The target was a Pirellulaceae protein annotated as "Signal peptide prediction", or possibly one domain of it.

Target sequence: MRWLRYLWAAPNTLIGITIGLLLGGRVEWVSGVAEIHGRWIARGLRSMPVPAAAMTLGHVVLGCTIGDLERTRRHERVHVRQYERWGPFFLPAYLGASLVLRLMGRDAYRGNPFEIEAYAVDDPSAVTYPRRGV

Starting binder sequence: SLQEFLSERMQEGQEAFDQAIENNGYDPDYPETREHKQALKMAMFFAYVSAAAAVDDPEERKELLEDAEENLREFLEENQ

Folding the sequences together gives this model.
């Protein structure tokens, strides 16, 4: 059960561990997830086309600072569960959804269903869907 | 099989998305919710194609590609 979830997401977890360690990050084990932060990780995350405070790869969360890891913990744990479900095929699914949304003229990040799910759990006010009944 | 395992996991993912919308009282029938569900069909398409590329068994590859085609067809029909 838990073993199978780790195995299924393992390719992504290995990528996250490799990047985190190669960039000299500090690792904290929090509730079954390796949270890694550091100066070079922060430089990489802030240099992305959509700058990020944290990023999830399997059971690894890379963060700019320990504070960013704490603030994003709920949001990134949704992504950990998504990796546990979709396994090594989550990245193609995520990027494919964003590509399709971009081609449809929509916001590729905020419209991505995987991000909407994460925001709905962590910060529902960031999701702009109308409430039921009106 | 990989096809069955992956299909069950993606079903759980769709249910998790729907549950998150429902738990927050959002309207699941709002047009943008439908549009994001359509993007999820394309997410499933790319997952199946990637899985088909990773397997050596021709029969399992065929099943994964059939699932990929089904998701693409549903996406195209619902965007007419």
């Amino acid at each position: 059960m838990r073993w199978l979830r780790y195995l299924w997401a393992a390719p992504n977890t290995l990528i996250g561990i490799t990047i985190g360690l190669l960039l000299g990050g500090r690792v904290e084990w929090v509730s079954g997830v390796a949270e890694i932060h550091g100066r070079w990780i922060a430089r990489g995350l802030r240099s992305m086309p959509v700058p990020a405070a944290a990023m999830t790869l399997g059971h690894v969360v890379l963060g700019c600072t320990i504070g960013d890891l704490e603030r994003t913990r709920r949001h990134e744990r949704v992504h950990v569960r998504q990796y546990e479900r979709w396994g090594p095929f989550f990245l193609p699914a995520y990027l494919g959804a964003s590509l399709v949304l971009r081609l449809m003229g929509r916001d590729a990040y905020r419209g991505n269903p995987f991000e909407i799910e994460a925001y709905a759990v962590d910060d529902p006010s960031a999701v702009t869907y109308p409430r039921r009944g009106v | 099989s990989l096809q069955e395992f992956l299909s069950e996991r993606m079903q759980e993912g769709q249910e998790a998305f729907d549950q998150a919308i429902e738990n927050n009282g959002y309207d699941p029938d709002y047009p943008e919710t439908r549009e994001h569900k359509q993007a999820l069909k394309m997410a499933m398409f790319f997952a199946y194609v990637s899985a088909a590329a990773a397997v050596d068994d021709p029969e399992e590859r065929k099943e994964l590609l059939e699932d990929a085609e089904e998701n693409l067809r549903e996406f195209l029909e619902e965007n007419q």

Nothing here was measured; the structures and the effects on binding are all a model's predictions.

## Variant 1: Ala43Val

Let's begin in the binder's second helix with Ala43Val, which was expected to hurt binding badly. The alanine had nestled against the target's Ala93 and Phe114, and with valine the binder could no longer be placed reliably. Probably there was no room for a branched side chain. The starting design remained the running best.

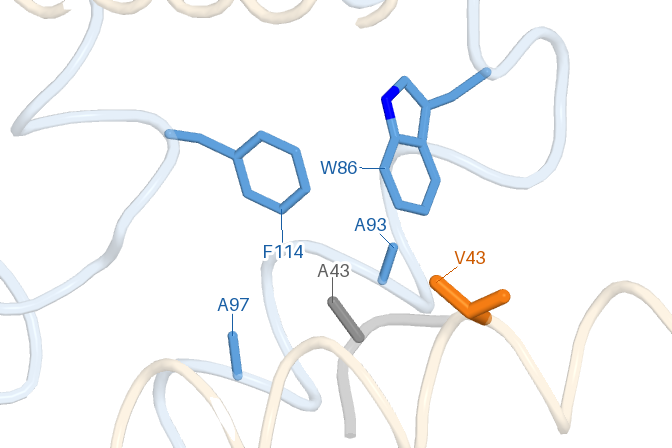
Ala43Val laid onto the earlier pose, with the old side chain in gray, the new one in orange, and target Trp86, Ala93, Ala97 and Phe114 in blue. Each close-up shows one of several predicted models, with close polar atoms joined by dashes; the text goes by what most predictions agree on, which may be fewer bonds.

## Variant 2: Ala43Leu

At the same position, Ala43Leu was also expected to hurt severely. Leucine suits a helix better than valine does, yet again no convincing complex emerged. Taken together, the two variants suggested that the trouble beside target Ala93 and Phe114 was size.

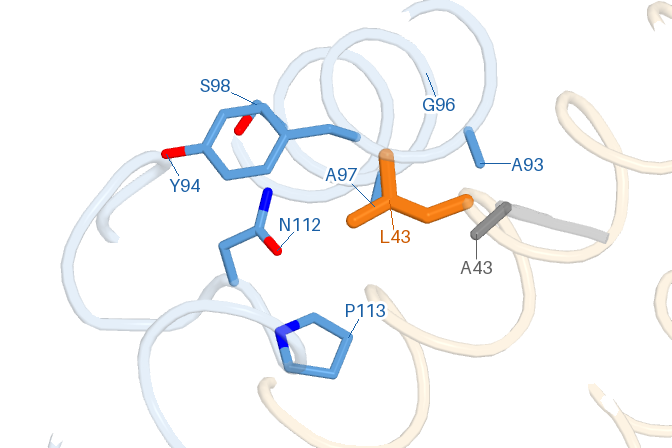
Ala43Leu laid onto the earlier pose, among target residues including Ala93, Ala97 and Pro113.

## Variant 3: Asp27Glu

What about Asp27Glu, in the loop between the binder's first two helices? It was expected to hurt a great deal. Asp27 had made a backbone-to-backbone hydrogen bond with target Pro130, whereas glutamate found no lasting contact. Among other losses, binder His36 gave up its hydrogen bond to target Tyr129. The charge was unchanged, so the shorter aspartate may have mattered for shaping the loop.

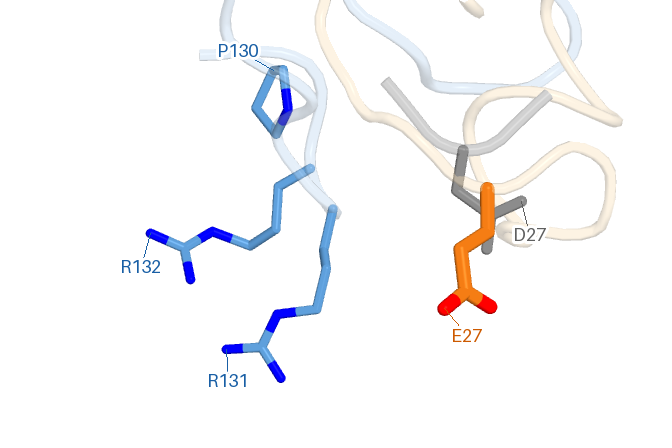
Asp27Glu beside target Pro130, Arg131 and Arg132.

## Variant 4: Phe46Arg

Back in the second helix, Phe46Arg was predicted to hurt heavily. The phenylalanine had lain against target Gly96, and arginine left the binder without a dependable placement. A glycine exposes a shallow patch of helix that a flat ring can cover, and a flexible, charged side chain was presumably a poor replacement.

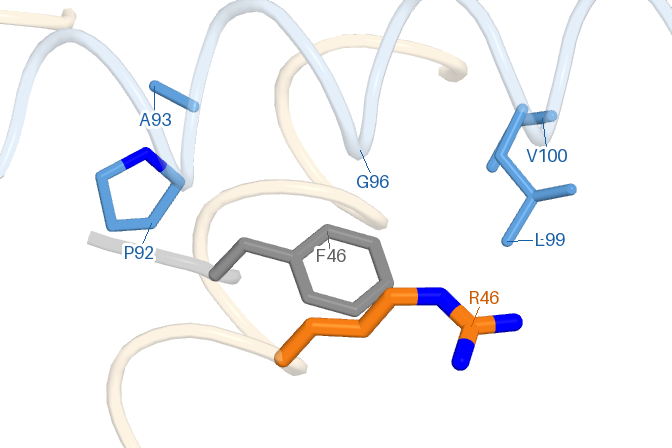
Phe46Arg with target Pro92, Ala93, Gly96, Leu99 and Val100.

## Variant 5: Phe17Tyr

In the first helix, Phe17Tyr was expected to help, and this variant became the running best. Tyrosine rested on target Pro113 and Ile116 just as phenylalanine had, while binder His36 lost a hydrogen bond to the backbone of target Gly111. The added hydroxyl showed no new partner, so the contacts did not explain the gain.

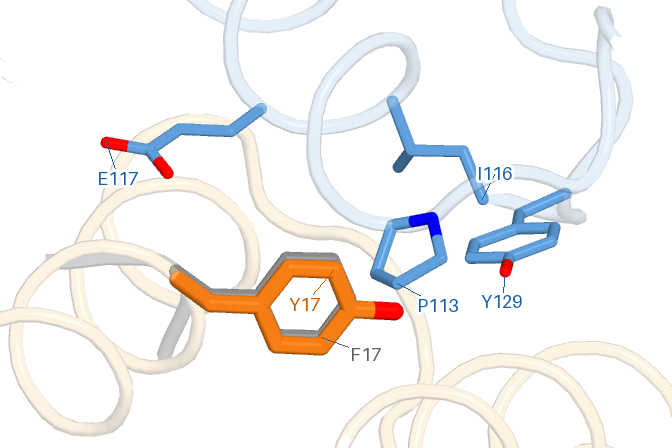
Phe17Tyr with target Pro113, Ile116, Glu117 and Tyr129.

## Variant 6: Tyr30Asp

With Tyr17 now carried forward, the loop substitution Tyr30Asp was expected to make little difference. Tyrosine had leaned on target Pro130, and aspartate had no regular partner. Binder Ile21 and Thr33 also came away from target Tyr129, while binder Ala39 met target Pro113. The ring at position 30 seemed dispensable, but the running best stayed as it was.

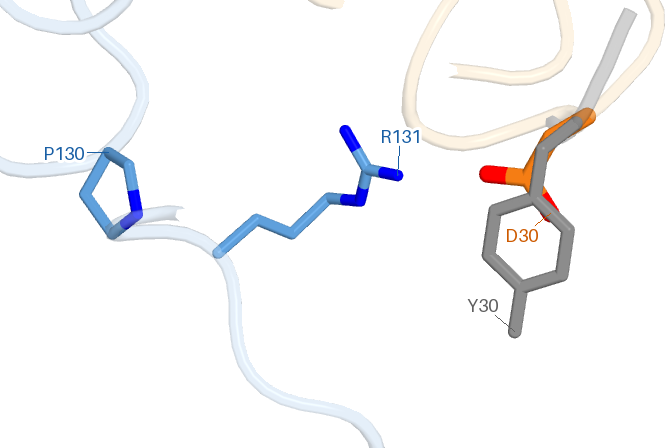
Tyr30Asp beside target Pro130 and Arg131.

## Variant 7: Ala54Val

Ala54Val, far along the second helix, was expected neither to help nor to hurt, and it was not kept. Alanine had made no consistent contact, whereas valine reached target Phe89. Notice that an extra hydrophobic contact did not automatically make a better design, perhaps because other binder residues already covered that ring.

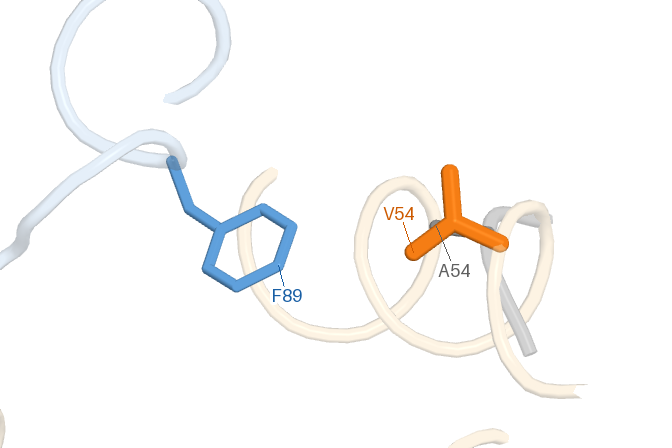
Ala54Val next to target Phe89.

## Variant 8: Met42Phe

Next came Met42Phe in the second helix, which was expected to hurt. Methionine had touched target Val100, and phenylalanine added target Gly96. Nearby, binder Phe46 picked up target Pro92, but Phe75, in the binder's third helix, lost target Met104. One reading is that the rigid ring disturbed neighbours that flexible methionine had accommodated.

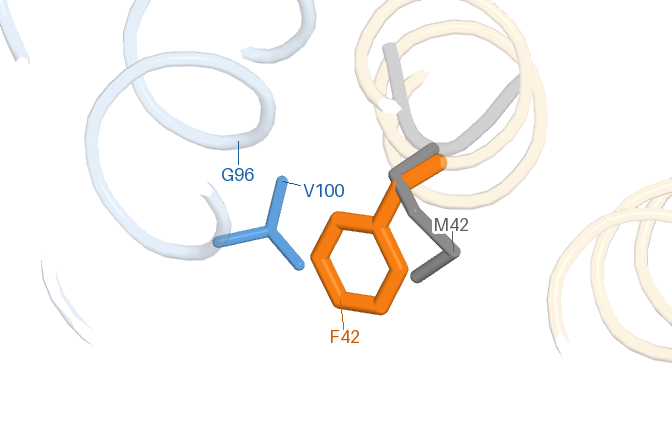
Met42Phe with target Gly96 and Val100.

## Variant 9: Glu32Leu

Near the start of the second helix, Glu32Leu was predicted to hurt substantially. Glutamate had only grazed target Tyr129; leucine settled on target Gly111, and the binder shifted. Binder Ala20 moved from target Glu117 to Ile116, while binder Ile21 and Tyr26 lost target Tyr129 and Arg131, respectively. The new contact may have come at the cost of the wider fit.

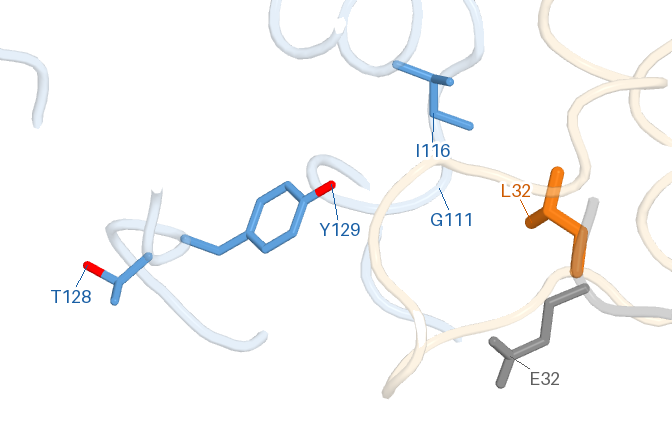
Glu32Leu with target Gly111, Ile116, Thr128 and Tyr129.

## Variant 10: Tyr17Asn

Now back to position 17, where Tyr17Asn was expected to leave binding about the same. Asparagine gave up target Ile116 but stayed against target Pro113, hydrogen bonding to that residue's backbone and to target Glu117. Other contacts came and went across the interface. Polar bonds plausibly compensated for the missing ring, and the running best kept its tyrosine.

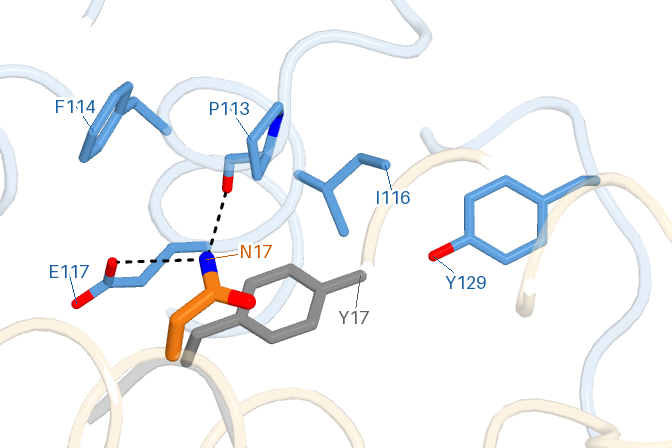
Tyr17Asn among target Pro113, Phe114, Ile116, Glu117 and Tyr129.

## Variant 11: Tyr26Asp

In the binder's loop, Tyr26Asp was expected to hurt severely. Consider what the tyrosine had been doing: it hydrogen bonded to the backbone of target Pro124 and lay among target Val127, Tyr129 and Arg131. With aspartate there was no trustworthy pose. A short, charged side chain probably could neither fill that space nor reach that backbone.

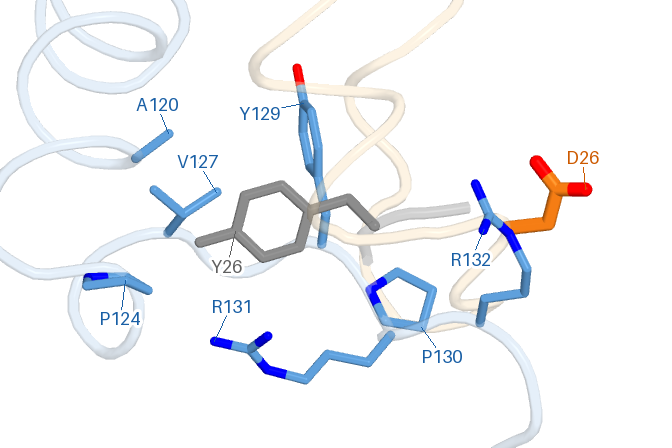
Tyr26Asp laid onto the earlier pose, with target residues including Pro124, Val127, Tyr129 and Arg131.

## Variant 12: Gly13Asn

The prediction for Gly13Asn, in the first helix, was that it would hurt greatly. Glycine had only brushed target Arg85 and Trp86, yet with asparagine the model could not settle on a complex. A residue with so little contact can look like an invitation to build outward, but here the absence of a side chain may have let the helix approach.

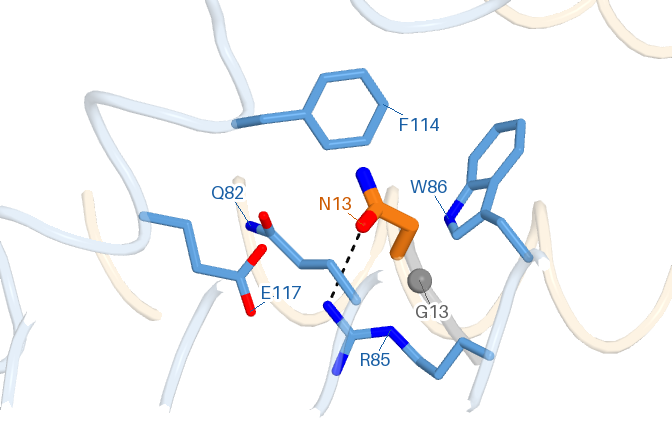
Gly13Asn among target Gln82, Arg85, Trp86, Phe114 and Glu117.

## Variant 13: Ala47Leu

Ala47Leu, in the second helix, was expected to hurt by a wide margin. Alanine had sat against target Trp86, and leucine reached target Phe89 and Ala93 too. Farther away, though, contacts rearranged, with binder Tyr17, Ile21 and Tyr26 losing target Ile116, Tyr129 and Arg131, respectively. The extra bulk may have kept the rest of the binder from seating well.

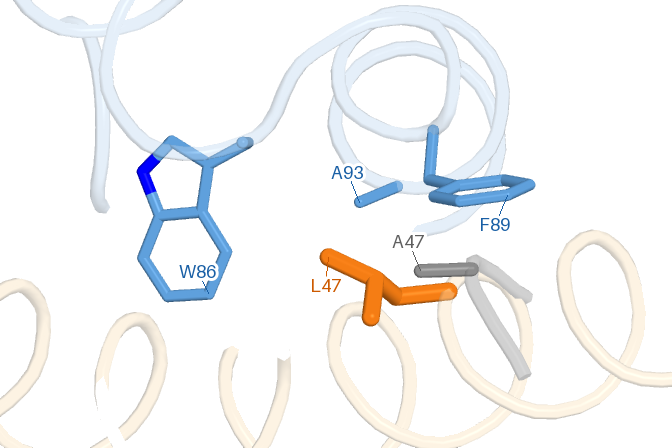
Ala47Leu with target Trp86, Phe89 and Ala93.

## Variant 14: Phe46Leu

Position 46 came up again with Phe46Leu, which was expected to hurt sharply. Leucine still touched target Gly96, but despite some gains elsewhere, binder Ser50 lost target Pro92, and binder Ile21 and Thr33 lost target Tyr129. Set beside the arginine result, this suggested that being hydrophobic was not enough, and that the broad, flat ring mattered.

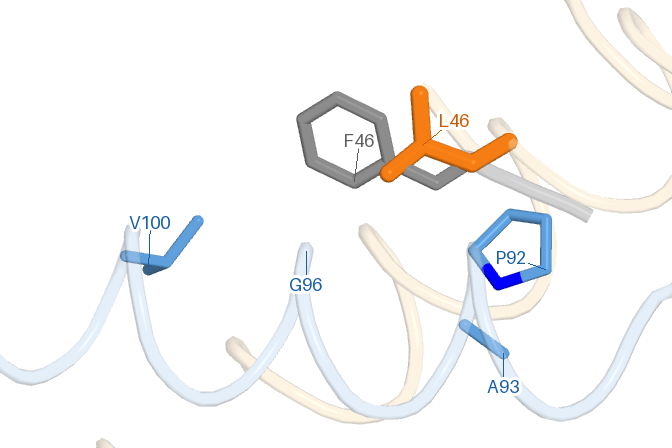
Phe46Leu with target Pro92, Ala93, Gly96 and Val100.

## Variant 15: Thr33Val

Early in the second helix, Thr33Val was expected to help, and it joined Tyr17 in the running best. Both side chains rested on target Tyr129. Valine has nearly threonine's shape, with a methyl in place of the hydroxyl, so it probably offered that ring a better nonpolar surface. Binder Glu35 and Ala39 also gained packing against target Arg106 and Pro113, respectively.

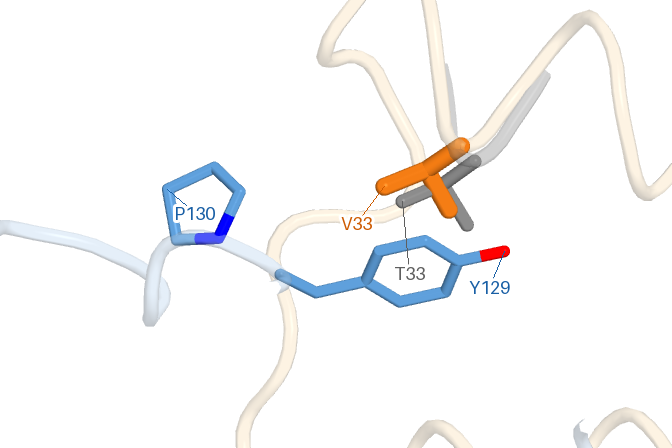
Thr33Val beside target Tyr129 and Pro130.

## Variant 16: Leu6Asn

On that new background, Leu6Asn in the first helix was predicted to hurt badly. Leucine had lain against target Phe89; asparagine touched both that ring and target Trp8, while binder Ala39 lost target Pro113. An amide pays a price for leaving water, and these aromatic neighbours likely offered little in return.

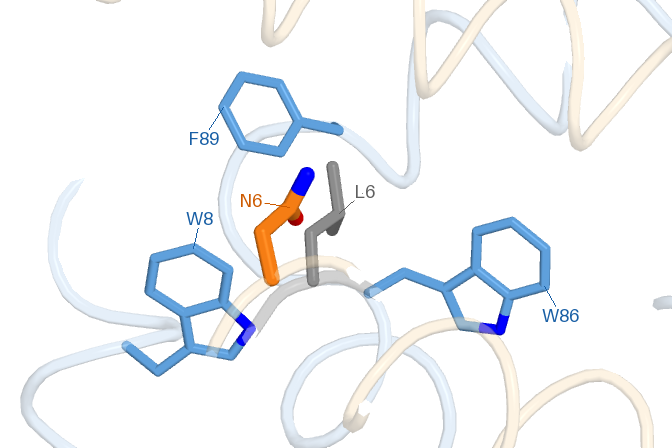
Leu6Asn with target Trp8, Trp86 and Phe89.

## Variant 17: Asn24Val

At the end of the first helix, Asn24Val was expected to hurt. In the running best, asparagine touched target Pro124 and made hydrogen bonds involving backbone with target Ala120 and Arg131. Valine rested on Ala120 and Pro124 without those bonds, and binder Ile21 lost target Tyr129. Nonpolar contact apparently could not replace the polar links.

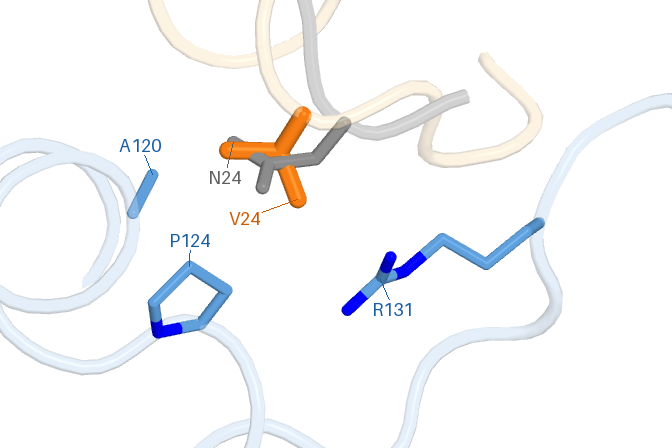
Asn24Val with target Ala120, Pro124 and Arg131.

## Variant 18: Tyr26Thr

In the loop once more, Tyr26Thr was expected to hurt a great deal. Tyrosine had bridged from the backbone of target Pro124 to target Val127, Tyr129 and Arg131, whereas threonine gave no credible complex. Since neutral threonine fared like aspartate, losing the long aromatic side chain was a likelier explanation than charge.

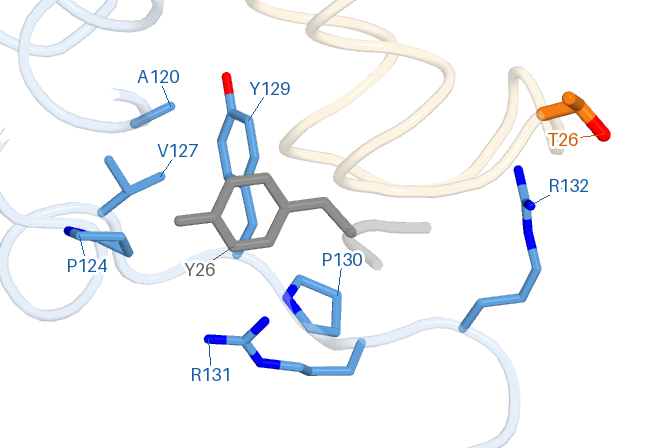
Tyr26Thr laid onto the earlier pose, among target residues including Pro124, Val127, Tyr129 and Arg131.

## Variant 19: Ser50Gly

Little change was expected from Ser50Gly in the second helix, and it was not carried forward. Serine had contacted target Phe89 and Pro92, while glycine merely skimmed Phe89. Those serine contacts seemed to contribute little.

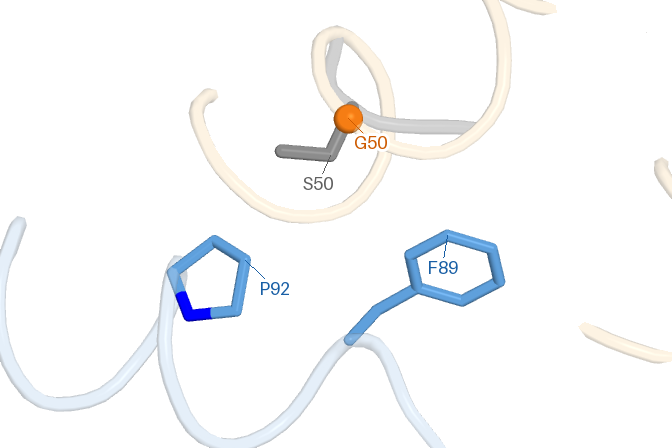
Ser50Gly beside target Phe89 and Pro92.

## What the predictions favored

The best design overall carried Phe17Tyr/Thr33Val, and it was predicted to be far better than the start.

Final binder sequence: SLQEFLSERMQEGQEAYDQAIENNGYDPDYPEVREHKQALKMAMFFAYVSAAAAVDDPEERKELLEDAEENLREFLEENQ

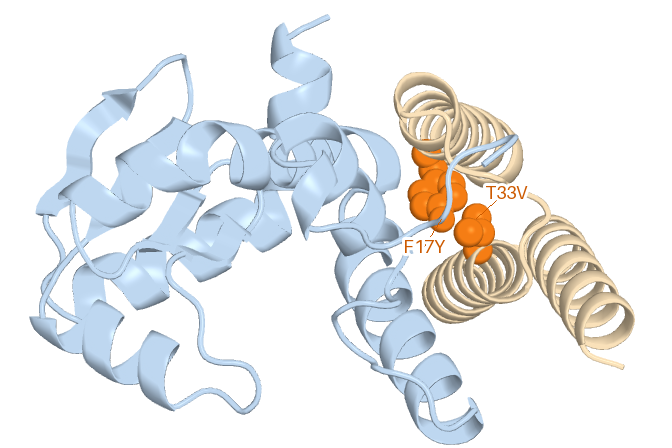
The whole final complex, with the target in pale blue, the binder in pale orange and the Phe17Tyr/Thr33Val side chains as orange spheres.

So what did this target want? Along the binder's helices, the predictions favored a close fit: glycine at 13 near target Trp86, alanine at 43 against target Ala93 and Phe114, and alanine at 47 against Trp86. Around those small residues, they preferred leucine at 6 on target Phe89, flexible methionine at 42 on target Val100, and a phenylalanine ring at 46 over target Gly96. At binder position 17, tyrosine did better than phenylalanine, and a hydrogen-bonding asparagine did about as well as tyrosine.

Toward the target's C-terminal end, the predictions favored a binder with asparagine at 24 and tyrosine at 26 for their hydrogen bonds and packing, aspartate at 27 beside target Pro130, and valine at 33 against target Tyr129. Binder positions 30, 50 and 54 each tolerated the one substitution tried.

What they disfavored in the binder was added bulk at 13, 43 or 47, a ring at 42, loss of the ring at 26 or 46, asparagine at 6, a longer acid at 27, and the nonpolar replacements at 24 and 32. Preserving the existing fit generally fared better than reaching for extra contacts.